# A nanobody against a helical TPR_4 protein

A tyrosine, with its broad ring and polar tip, sits among the helices of the target, the tetratricopeptide protein TPR_4 from Micrococcales. The binder is a nanobody with three recognition loops, CDR1 to CDR3. All structures and outcomes here are computed predictions, not assay results.

Target sequence: MPTRLHKQVGKTKVAAMSQSDVSPENPAQLAEASVRRAVDALQQGAGQYDGSAVEAMKQARAFFNSQNLYAQAATCAMNLGDHFWKKEDITRANDYYEAARNEFALADLDRQTADATMNLAMVLWKEGDLGRARTLYLEALNFFTSQSLDHDMASVKVSLGGVHESAGEHDLALAAYRDALAYYEKHDNAKRVDQCRAGIGRVLLYDDKFDDAEPYFTAASTGFKDREETKQYGDCLVALADIYHAQGRNDDARRTFEEARRVFAIK

Starting nanobody: EVQLVESGGGLVQAGGSLGLSCSASGLEFYRYARGWYRQAPGKQREFVARIYRSGLTEYADTVKGRFTISRDNAKNTVYLQMNSLKPEDTAVYYCSSDRYFEPWYWGQGTLVTVSS

Structure prediction before any mutation:
Amino acid sequence: MPTRLHKQVGKTKVAAMSQSDVSPENPAQLAEASVRRAVDALQQGAGQYDGSAVEAMKQARAFFNSQNLYAQAATCAMNLGDHFWKKEDITRANDYYEAARNEFALADLDRQTADATMNLAMVLWKEGDLGRARTLYLEALNFFTSQSLDHDMASVKVSLGGVHESAGEHDLALAAYRDALAYYEKHDNAKRVDQCRAGIGRVLLYDDKFDDAEPYFTAASTGFKDREETKQYGDCLVALADIYHAQGRNDDARRTFEEARRVFAIK
Amino acid sequence: EVQLVESGGGLVQAGGSLGLSCSASGLEFYRYARGWYRQAPGKQREFVARIYRSGLTEYADTVKGRFTISRDNAKNTVYLQMNSLKPEDTAVYYCSSDRYFEPWYWGQGTLVTVSS
């Protein structure tokens, strides 16, 4: 699975406006209240969400832009992008993430511009525009490198690994995943360690390096199982079954595939 | 640019057969799992069949024994042969290219209608 390296979807940026300097009837305060209402509604779920909350956020964004409050406008755009991404409306997610990137840049908020750039890259990757996705992830990586933000560099390298893997650039994918793995091992981030292991395993599997791939999937599957990350655990089991099959270990392959089937059987 | 294009949909009588195909560009698809999913009117999209890189196959219980997934790596094409069709098989059929063993790229869909 492509790893989401960006900030979690949500309302984290809505409260950026100072409360002490704004009267209840100030247009910026009214727009912020509208945005807060819209973000709360959006987080309850896409299938039960009405269009008034989306419209409130669009209206808040238009107001913020008219007042040259580009940071607040960009936050609205980012949340709209997240909403449409969750609903699998990739075209609108693309449009809003690009708007967020542009509006954060107008606000001279370089970190937030990089975050929006990563979200846009993820959408482009999903659309199959691998060239633009790679370019935008490299732009974000260059920014994080210039700021010596090692955690963020590792996060981008996981995404770059995924894009390189999709493009069939397996040496580059392995290099990116291995760099990220080393960072996450050093910082005891077990979830990210296992994501990197699964990535390395996949690239090795696709290159027919079955013996080299097997220990990566074995280790990752143990971690995913222990954390009850059922989807990722099942994916690792299918990879192991493929490896066992390729090695001529047909009984192991069959048993492992049947375990994967049980893991996915809640349908 | 990664693109998946389904073809072969149409109208068929119950008990009949229909073959779907899905051509792909922009990836070396022999290295990835390929899948078929379907969505009937008013229902959620559901899994139909998958073929893994190794050639292992997986089927939904509702189609097991009637449907066969296969692929031609040289043509970057995956196939779904559907036999003994039932009205409940009526749906839009989507092909997928699976990364990390989950659907990542989707085709536009092709409609299959099975009449009584």
């Amino acid at each position: 699975m492509p790893t989401r390296l960006h900030k979690q979807v949500g309302k984290t940026k809505v409260a950026a406006m100072s409360q002490s300097d704004v009267s209840p009837e100030n247009p910026a305060q009214l727009a912020e209240a509208s945005v807060r209402r819209a973000v709360d509604a959006l987080q309850q779920g896409a299938g039960q969400y009405d269009g008034s909350a989306v419209e409130a956020m669009k209206q808040a964004r238009a107001f913020f832009n008219s007042q040259n409050l580009y940071a607040q406008a960009a936050t609205c755009a980012m949340n709209l992008g997240d909403h449409f991404w969750k609903k699998e409306d990739i075209t609108r997610a693309n449009d809003y993430y690009e708007a967020a990137r542009n509006e954060f840049a107008l606000a001279d908020l370089d970190r937030q511009t990089a975050d929006a750039t990563m979200n846009l890259a993820m959408v482009l990757w999903k659309e199959g525009d691998l060239g633009r996705a790679r370019t935008l992830y490299l732009e974000a990586l260059n920014f994080f490198t210039s700021q010596s933000l090692d955690h963020d560099m590792a996060s981008v390298k996981v995404s770059l690994g995924g894009v390189h893997e999709s493009a069939g650039e397996h040496d580059l994918a392995l290099a990116a995943y291995r760099d990220a793995l080393a960072y996450y091992e050093k910082h005891d981030n077990a979830k990210r360690v296992d994501q990197c292991r699964a990535g390395i395993g996949r690239v090795l599997l696709y290159d027919d390096k079955f013996d080299d791939a097997e220990p990566y999937f074995t280790a990752a599957s143990t971690g995913f199982k222990d954390r009850e990350e059922t989807k990722q655990y099942g994916d690792c089991l299918v990879a192991l079954a493929d490896i066992y099959h390729a090695q001529g270990r047909n009984d192991d392959a069959r048993r492992t595939f049947e375990e994967a089937r049980r893991v996915f059987a809640i349908k | 640019e990664v693109q998946l294009v389904e073809s072969g949909g149409g109208l068929v009588q119950a008990g009949g057969s229909l073959g779907l195909s899905c051509s792909a560009s922009g990836l070396e698809f022999y290295r990835y799992a390929r899948g078929w999913y379907r969505q009937a009117p008013g229902k959620q999209r559901e899994f139909v069949a998958r073929i893994y890189r190794s050639g292992l196959t997986e089927y939904a219980d509702t189609v097991k024994g009637r449907f066969t997934i296969s692929r031609d790596n040289a043509k970057n094409t995956v196939y779904l042969q559907m036999n003994s069709l039932k009205p409940e098989d009526t749906a839009v059929y989507y092909c997928s290219s699976d990364r990390y063993f989950e659907p990542w790229y989707w085709g536009q869909g092709t409609l299959v209608t099975v009449s009584s």

Numbering is sequential along each chain, not by an antibody scheme. Every substitution is in the nanobody, and every residue named with a number above 116 is the target's. Each trial modifies the parent, the best design so far.

## Leu27Arg + Tyr52Asp + Pro103Ser

Leu27 in CDR1 rests against the target's Ser166, Tyr52 in CDR2 against Val238, and Pro103 in CDR3 grazes Lys126. What happens when all three become more polar?

The result is a predicted loss, with no reliable binding mode. Aspartate plausibly suits the nonpolar Val238 less than a ring does, but the three effects cannot be separated.

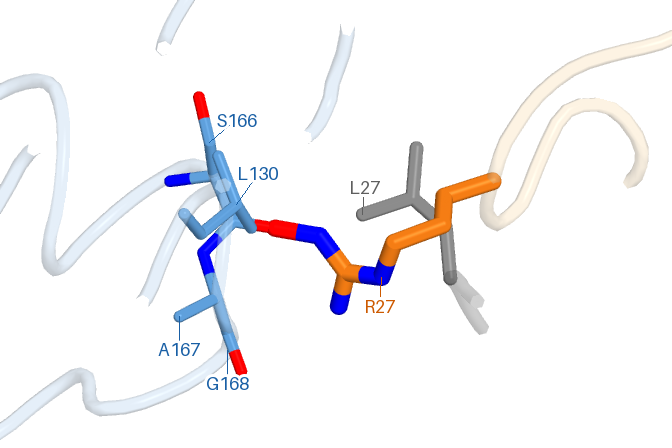
Leu27Arg near target Leu130, Ser166, Ala167 and Gly168, with the old side chain gray, the new one orange and target residues blue. Here and below, any dashes link polar atoms that lie close in one sampled model; some don't hold up in repeat predictions, and the text doesn't count them.

## Leu27Tyr + Glu58Leu

Leu27 still lies against Ser166, while Glu58 in CDR2 has no lasting partner. How do a tyrosine and a leucine compare?

They bring a predicted gain and are carried forward. Tyr27 brushes Gly168 and Leu58 brushes Phe264. Elsewhere, Arg53 and Tyr100 engage Leu205 and Ser54 meets His245, while Trp104 and Tyr105 lose hydrogen bonds. Leucine may be a better neighbor for Phe264, though neither substitution is isolated.

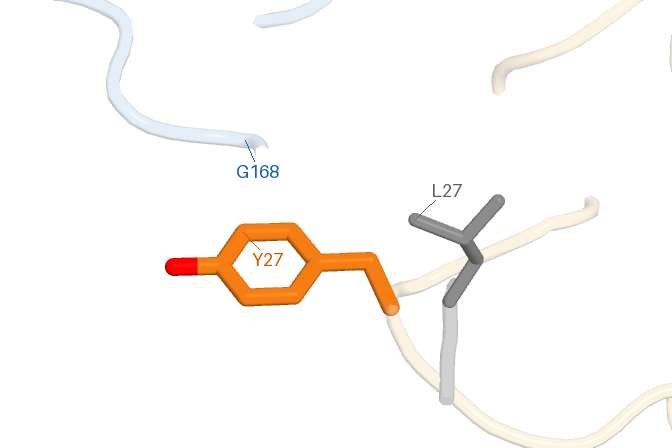
Leu27Tyr near target Gly168, with the old binder laid onto the new pose.

## Tyr32Asp

Tyr32 in CDR1 leans on the site's tyrosine, Tyr206. What does a small acid do in its place?

It gives a predicted gain and joins the parent. Asp32 only skims Tyr206, so its own contacts do not explain this. The nanobody shifts: Phe101 reaches Ala239, and Lys64 leaves the like-charged Arg261, although Arg99 loses its salt bridge to Glu165. The benefit may lie in this repositioning.

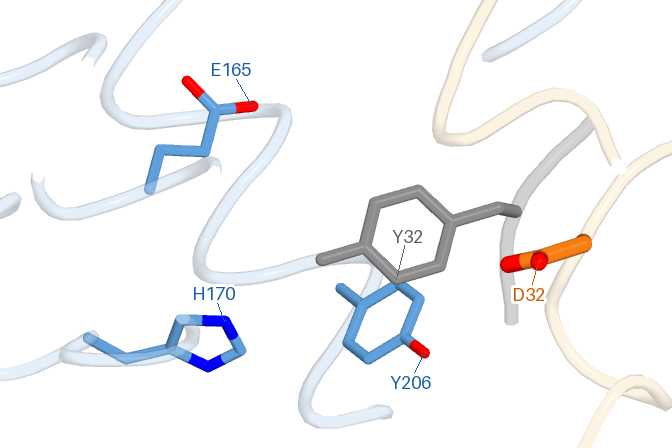
Tyr32Asp with target Glu165, His170 and Tyr206.

## Arg31Asp + Thr57Val

Arg31 in CDR1 lies against Tyr206, hydrogen-bonds to its backbone and forms a salt bridge with Asp208. Thr57 in CDR2 has a backbone hydrogen bond to Arg261. What follows from reversing a charge and removing a hydroxyl?

A large predicted loss follows, and the complex cannot be modelled with confidence. Repulsion between Asp31 and Asp208 is the likelier cause, since valine retains the backbone that Thr57 uses.

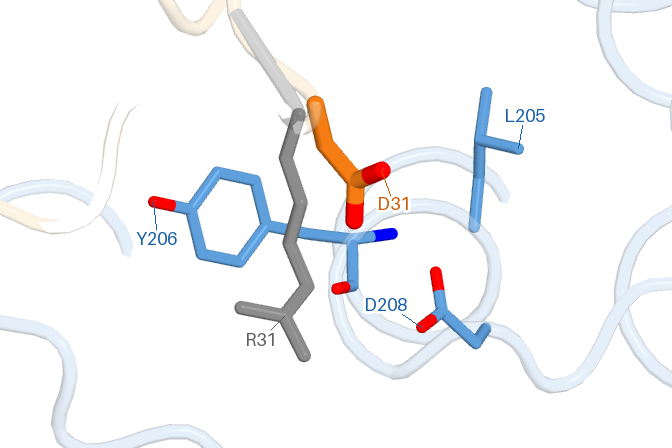
Arg31Asp near target Leu205, Tyr206 and Asp208, with the variant laid onto the parent's pose.

## Tyr27Met + Arg31Lys + Ser54Asp

Tyr27 now grazes Tyr206, and Arg31 holds Tyr206 and Asp208. Ser54 in CDR2 hydrogen-bonds with Asp242 and His245. How does this trio fare?

The predicted loss is large, leaving no dependable pose. Lysine preserves the charge at 31, so suspicion falls more on Asp54, which would put an acid beside Asp242.

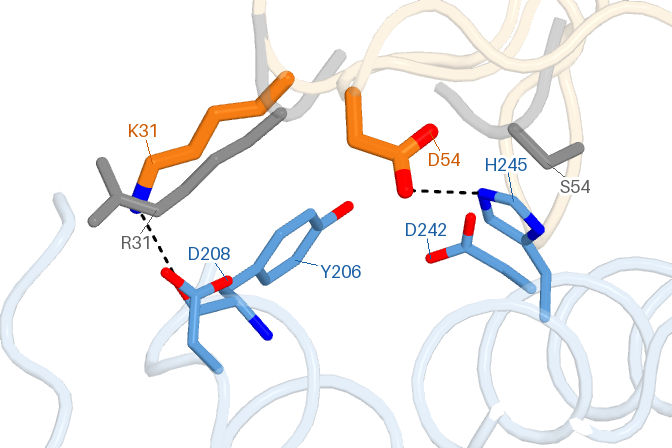
Arg31Lys + Ser54Asp with target Tyr206, Asp208, Asp242 and His245.

## Ser54Gly + Leu56Phe + Glu102Arg

Ser54 sits against Asp242 and His245, Leu56 in CDR2 touches Phe257, and Glu102 in CDR3 pairs with Lys231. What comes of removing one side chain, enlarging another and reversing a charge?

The combination yields a predicted gain and becomes the parent. Gly54 bonds to Asp242 through the backbone, and Phe56 spreads across Ala241, Ala253 and Phe257. Arg102 gives up the salt bridge and just reaches Trp125. Fuller nonpolar packing may be the reason, but the credit is shared.

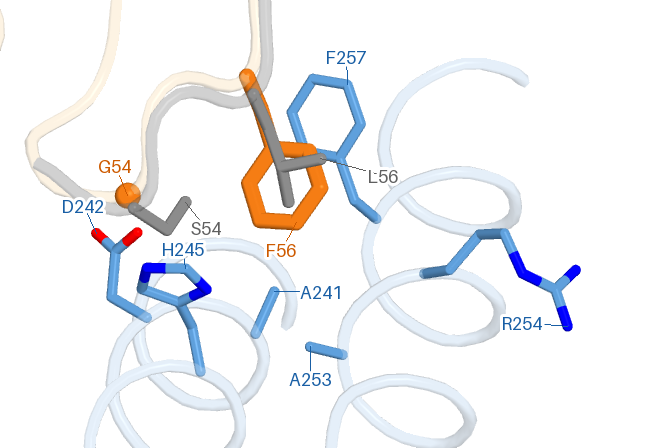
Leu56Phe + Ser54Gly among target Ala241, Asp242, His245, Ala253, Arg254 and Phe257.

## Arg31His + Asp32His + Phe56Ile + Arg102Met

Arg31 grips Tyr206 and Asp208, and Phe56 covers Ala241, Ala253 and Phe257. Asp32 and Arg102 lightly touch Tyr206 and Trp125, respectively. What do histidines and aliphatic chains offer here?

They produce a large predicted loss, with no convincing placement. Mostly uncharged histidine would pair poorly with Asp208, and isoleucine covers less than phenylalanine; either could matter.

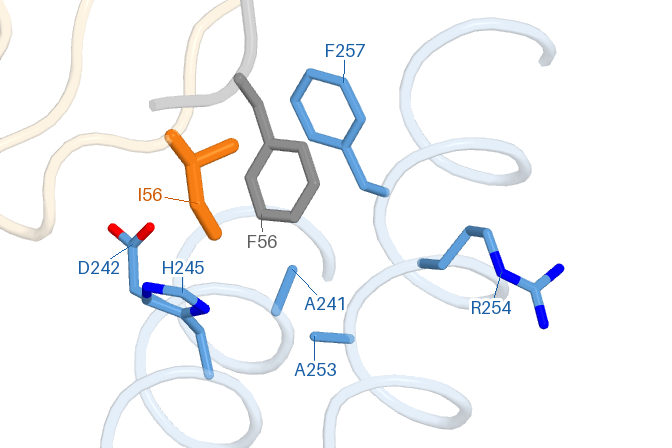
Phe56Ile with target Ala241, Asp242, His245, Ala253, Arg254 and Phe257.

## Phe56Leu

Phe56 lies on Ala241, Ala253 and Phe257. What happens if it alone returns to leucine?

This single substitution causes a large predicted loss. Leu56 keeps Phe257 but loses the alanines. Their small side chains probably leave room that a broad ring fills and leucine cannot.

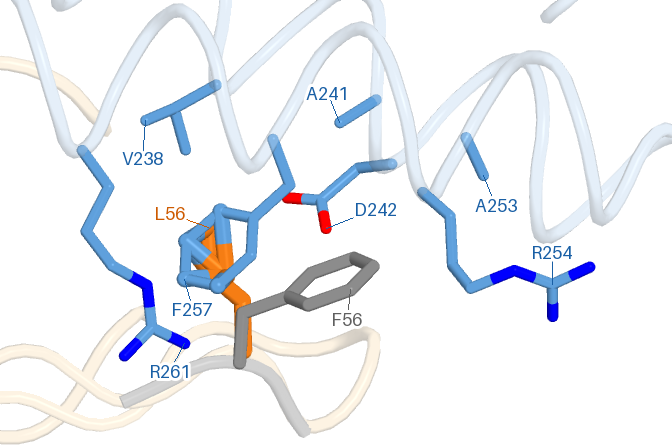
Phe56Leu amid target residues including Ala241, Ala253 and Phe257.

## Gly54Ala + Leu58Ala + Tyr100Val + Arg102Ser

Gly54 bonds to Asp242, Leu58 rests on Phe264, Tyr100 in CDR3 lies against Tyr206, and Arg102 skims Trp125. How does the interface respond to small side chains at all four?

The prediction is a large loss, and no trustworthy pose emerges. Shortening residues 58 and 100 may strip packing from separate parts of the site, though no single cause is established.

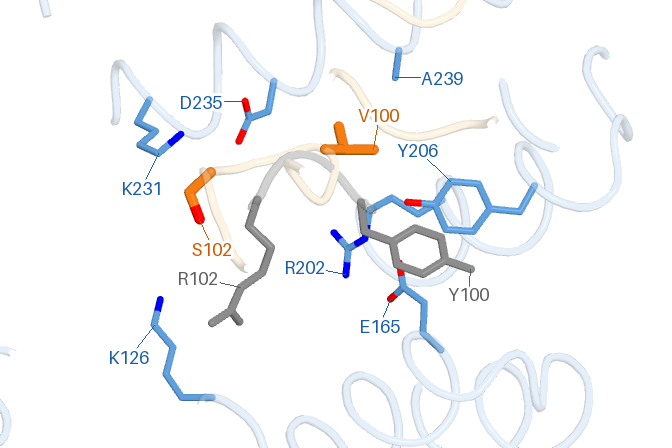
Tyr100Val + Arg102Ser near target residues including Glu165, Arg202 and Tyr206.

## Arg31Lys + Asp32Tyr + Arg99Phe + Phe101Gly

Arg31 holds Tyr206 and Asp208, and Asp32 grazes Tyr206. In CDR3, Arg99 brushes Tyr206 and the stretch from Glu165 to Gly168, while Phe101 contacts Arg202 and Asp235. What does redistributing the rings do?

A predicted gain makes this the new parent. Lys31 keeps arginine's contacts, and Tyr32 is back on Tyr206. Phe99 settles against Arg202, Leu205 and Tyr206, while Gly101 makes little contact. Tyr100 gains Val238 and Ala239, and Phe56 gains Arg254. Together, the substitutions seem to seat the rings better.

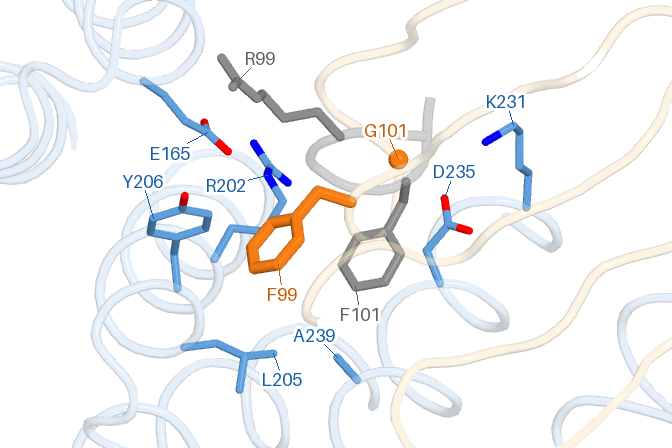
Arg99Phe + Phe101Gly with target residues including Arg202, Leu205, Tyr206 and Asp235.

## Tyr52Asn + Thr57Phe + Tyr100Phe

Tyr52 covers Val238 and Phe257, and Thr57 has its backbone bond to Arg261. Tyr100 lies among Arg202, Leu205, Val238 and Ala239 and hydrogen-bonds to Asp242. What results from exchanging all three?

The design suffers a large predicted loss. The pose moves: Asn52 bonds to Asp242, Phe57 skims Arg254, Phe100 retains only Arg202, and the Lys31 salt bridge breaks. The ring at 52 and the hydroxyl at 100 may both help hold the nanobody in register.

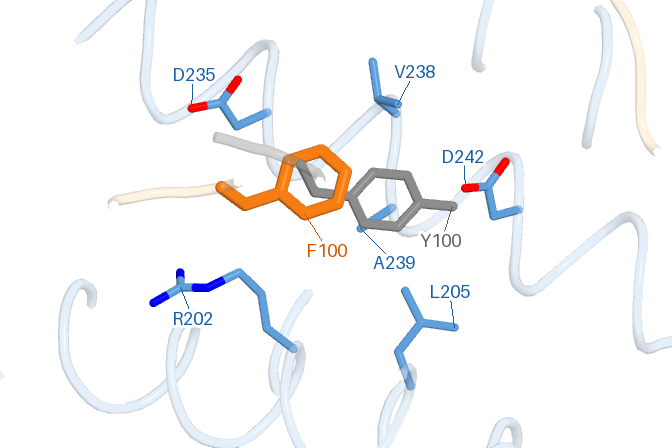
Tyr100Phe with target Arg202, Leu205, Asp235, Val238, Ala239 and Asp242.

## Tyr30Glu + Arg53Tyr + Phe56Asn + Phe99Asp

Tyr30 in CDR1 grazes Asp208, and Arg53 in CDR2 pairs with that acid while touching Phe210. Phe56 sits on the Phe257 patch, and Phe99 on Arg202, Leu205 and Tyr206. Does Arg202 favor an acidic neighbor amid these changes?

Here the predicted loss is large. In a shifted pose, Glu30 has no stable partner, Tyr53 moves to Asp242, Asn56 keeps only Phe257, and Asp99 merely brushes Arg202 and Tyr206. Losing ring packing and a salt bridge together probably explains it.

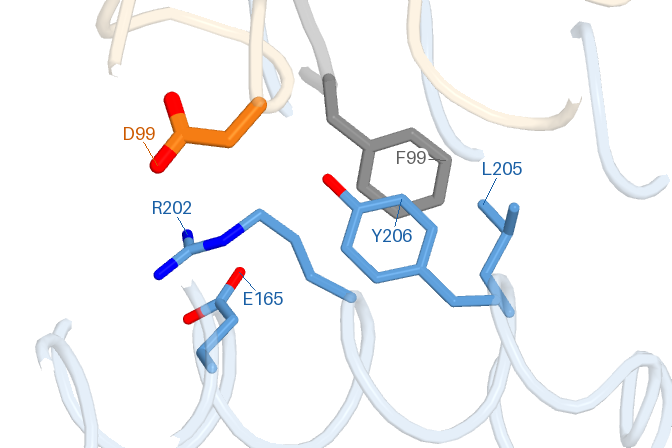
Phe99Asp with target Glu165, Arg202, Leu205 and Tyr206.

## Tyr52Arg + Phe56Met + Gly101Ala + Arg102Asn

Tyr52 and Phe56 both rest on Phe257, and Gly101 passes close to Lys231 and Asp235. Arg102 lies against Trp125 and the like-charged Arg202. What is the balance of removing that charge and replacing both rings with flexible chains?

It comes to a large predicted loss, without a credible pose. Any relief from repulsion may be outweighed by weaker packing around Phe257.

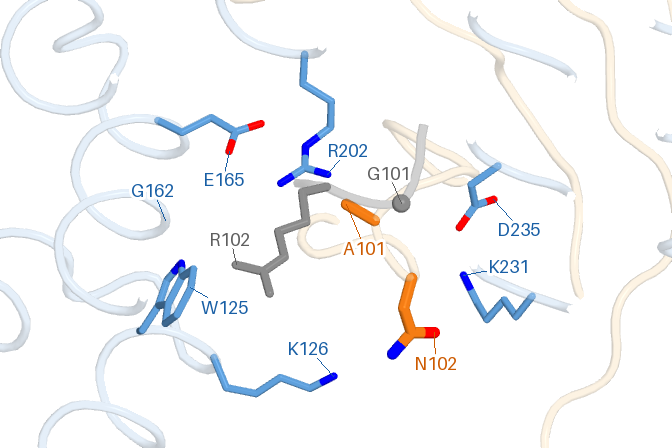
Arg102Asn + Gly101Ala near target residues including Trp125, Arg202 and Asp235, with the variant laid onto the parent's pose.

## Tyr27Leu + Arg34Tyr + Asp98Gly + Trp104Asp

Tyr27 grazes Tyr206, while Arg34 in CDR1 and Asp98 and Trp104 in CDR3 have no persistent target contact. Does changing such residues matter?

It does: the outcome is a predicted gain, and all four are kept. None holds a lasting contact, but Tyr30 now hydrogen-bonds to Asp208 and Arg102 reaches Glu165, while Lys31 loses its salt bridge. The effect may be indirect, through loop shape; the contacts do not settle it.

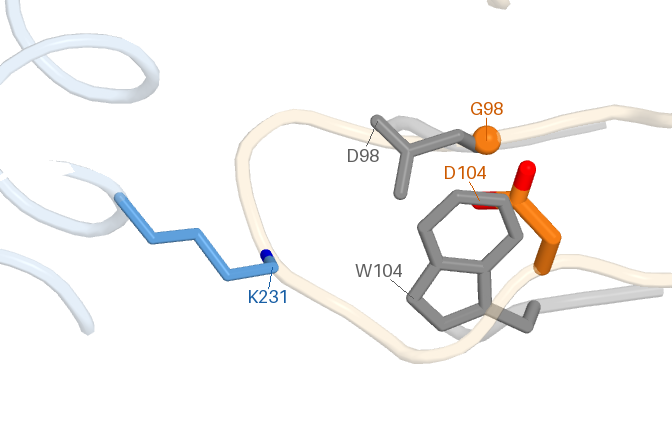
Trp104Asp + Asp98Gly with target Lys231.

## The resulting design

That last variant is the best overall, with a confidently modelled interface and a large predicted gain over the start.

Final nanobody: EVQLVESGGGLVQAGGSLGLSCSASGLEFYKYAYGWYRQAPGKQREFVARIYRGGFTLYADTVKGRFTISRDNAKNTVYLQMNSLKPEDTAVYYCSSGFYGRPDYWGQGTLVTVSS

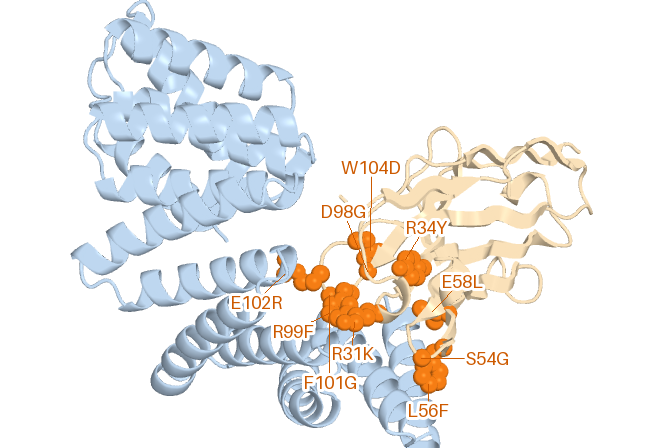
The whole final complex, with the target pale blue, the binder pale orange and side chains differing from the start as orange spheres.

## What this target wants

The predictions favor aromatic rings spread across the target's helices. The clearest case is the nanobody's Phe56 on Ala241, Ala253 and Phe257, where even leucine is a large predicted loss. Evidence elsewhere comes mostly from combined substitutions. It favors Tyr52 on Val238 and Phe257, Phe99 on Leu205 and Tyr206, and Tyr100, which combines packing with a hydrogen bond to Asp242. Leu58 adds nonpolar contact with Phe264, while position 32 accepts tyrosine or aspartate, depending on context.

Around Tyr206 and Asp208, the models favor positive charges and hydrogen-bond donors: lysine or arginine at 31, Arg53 and Tyr30. Gly54 and Thr57 contribute backbone hydrogen bonds, and Arg102 reaches Trp125 and Glu165. The predictions argue against acids facing Asp208 or Asp242, and against replacing the rings at 52, 56, 99 and 100 with smaller or charged side chains.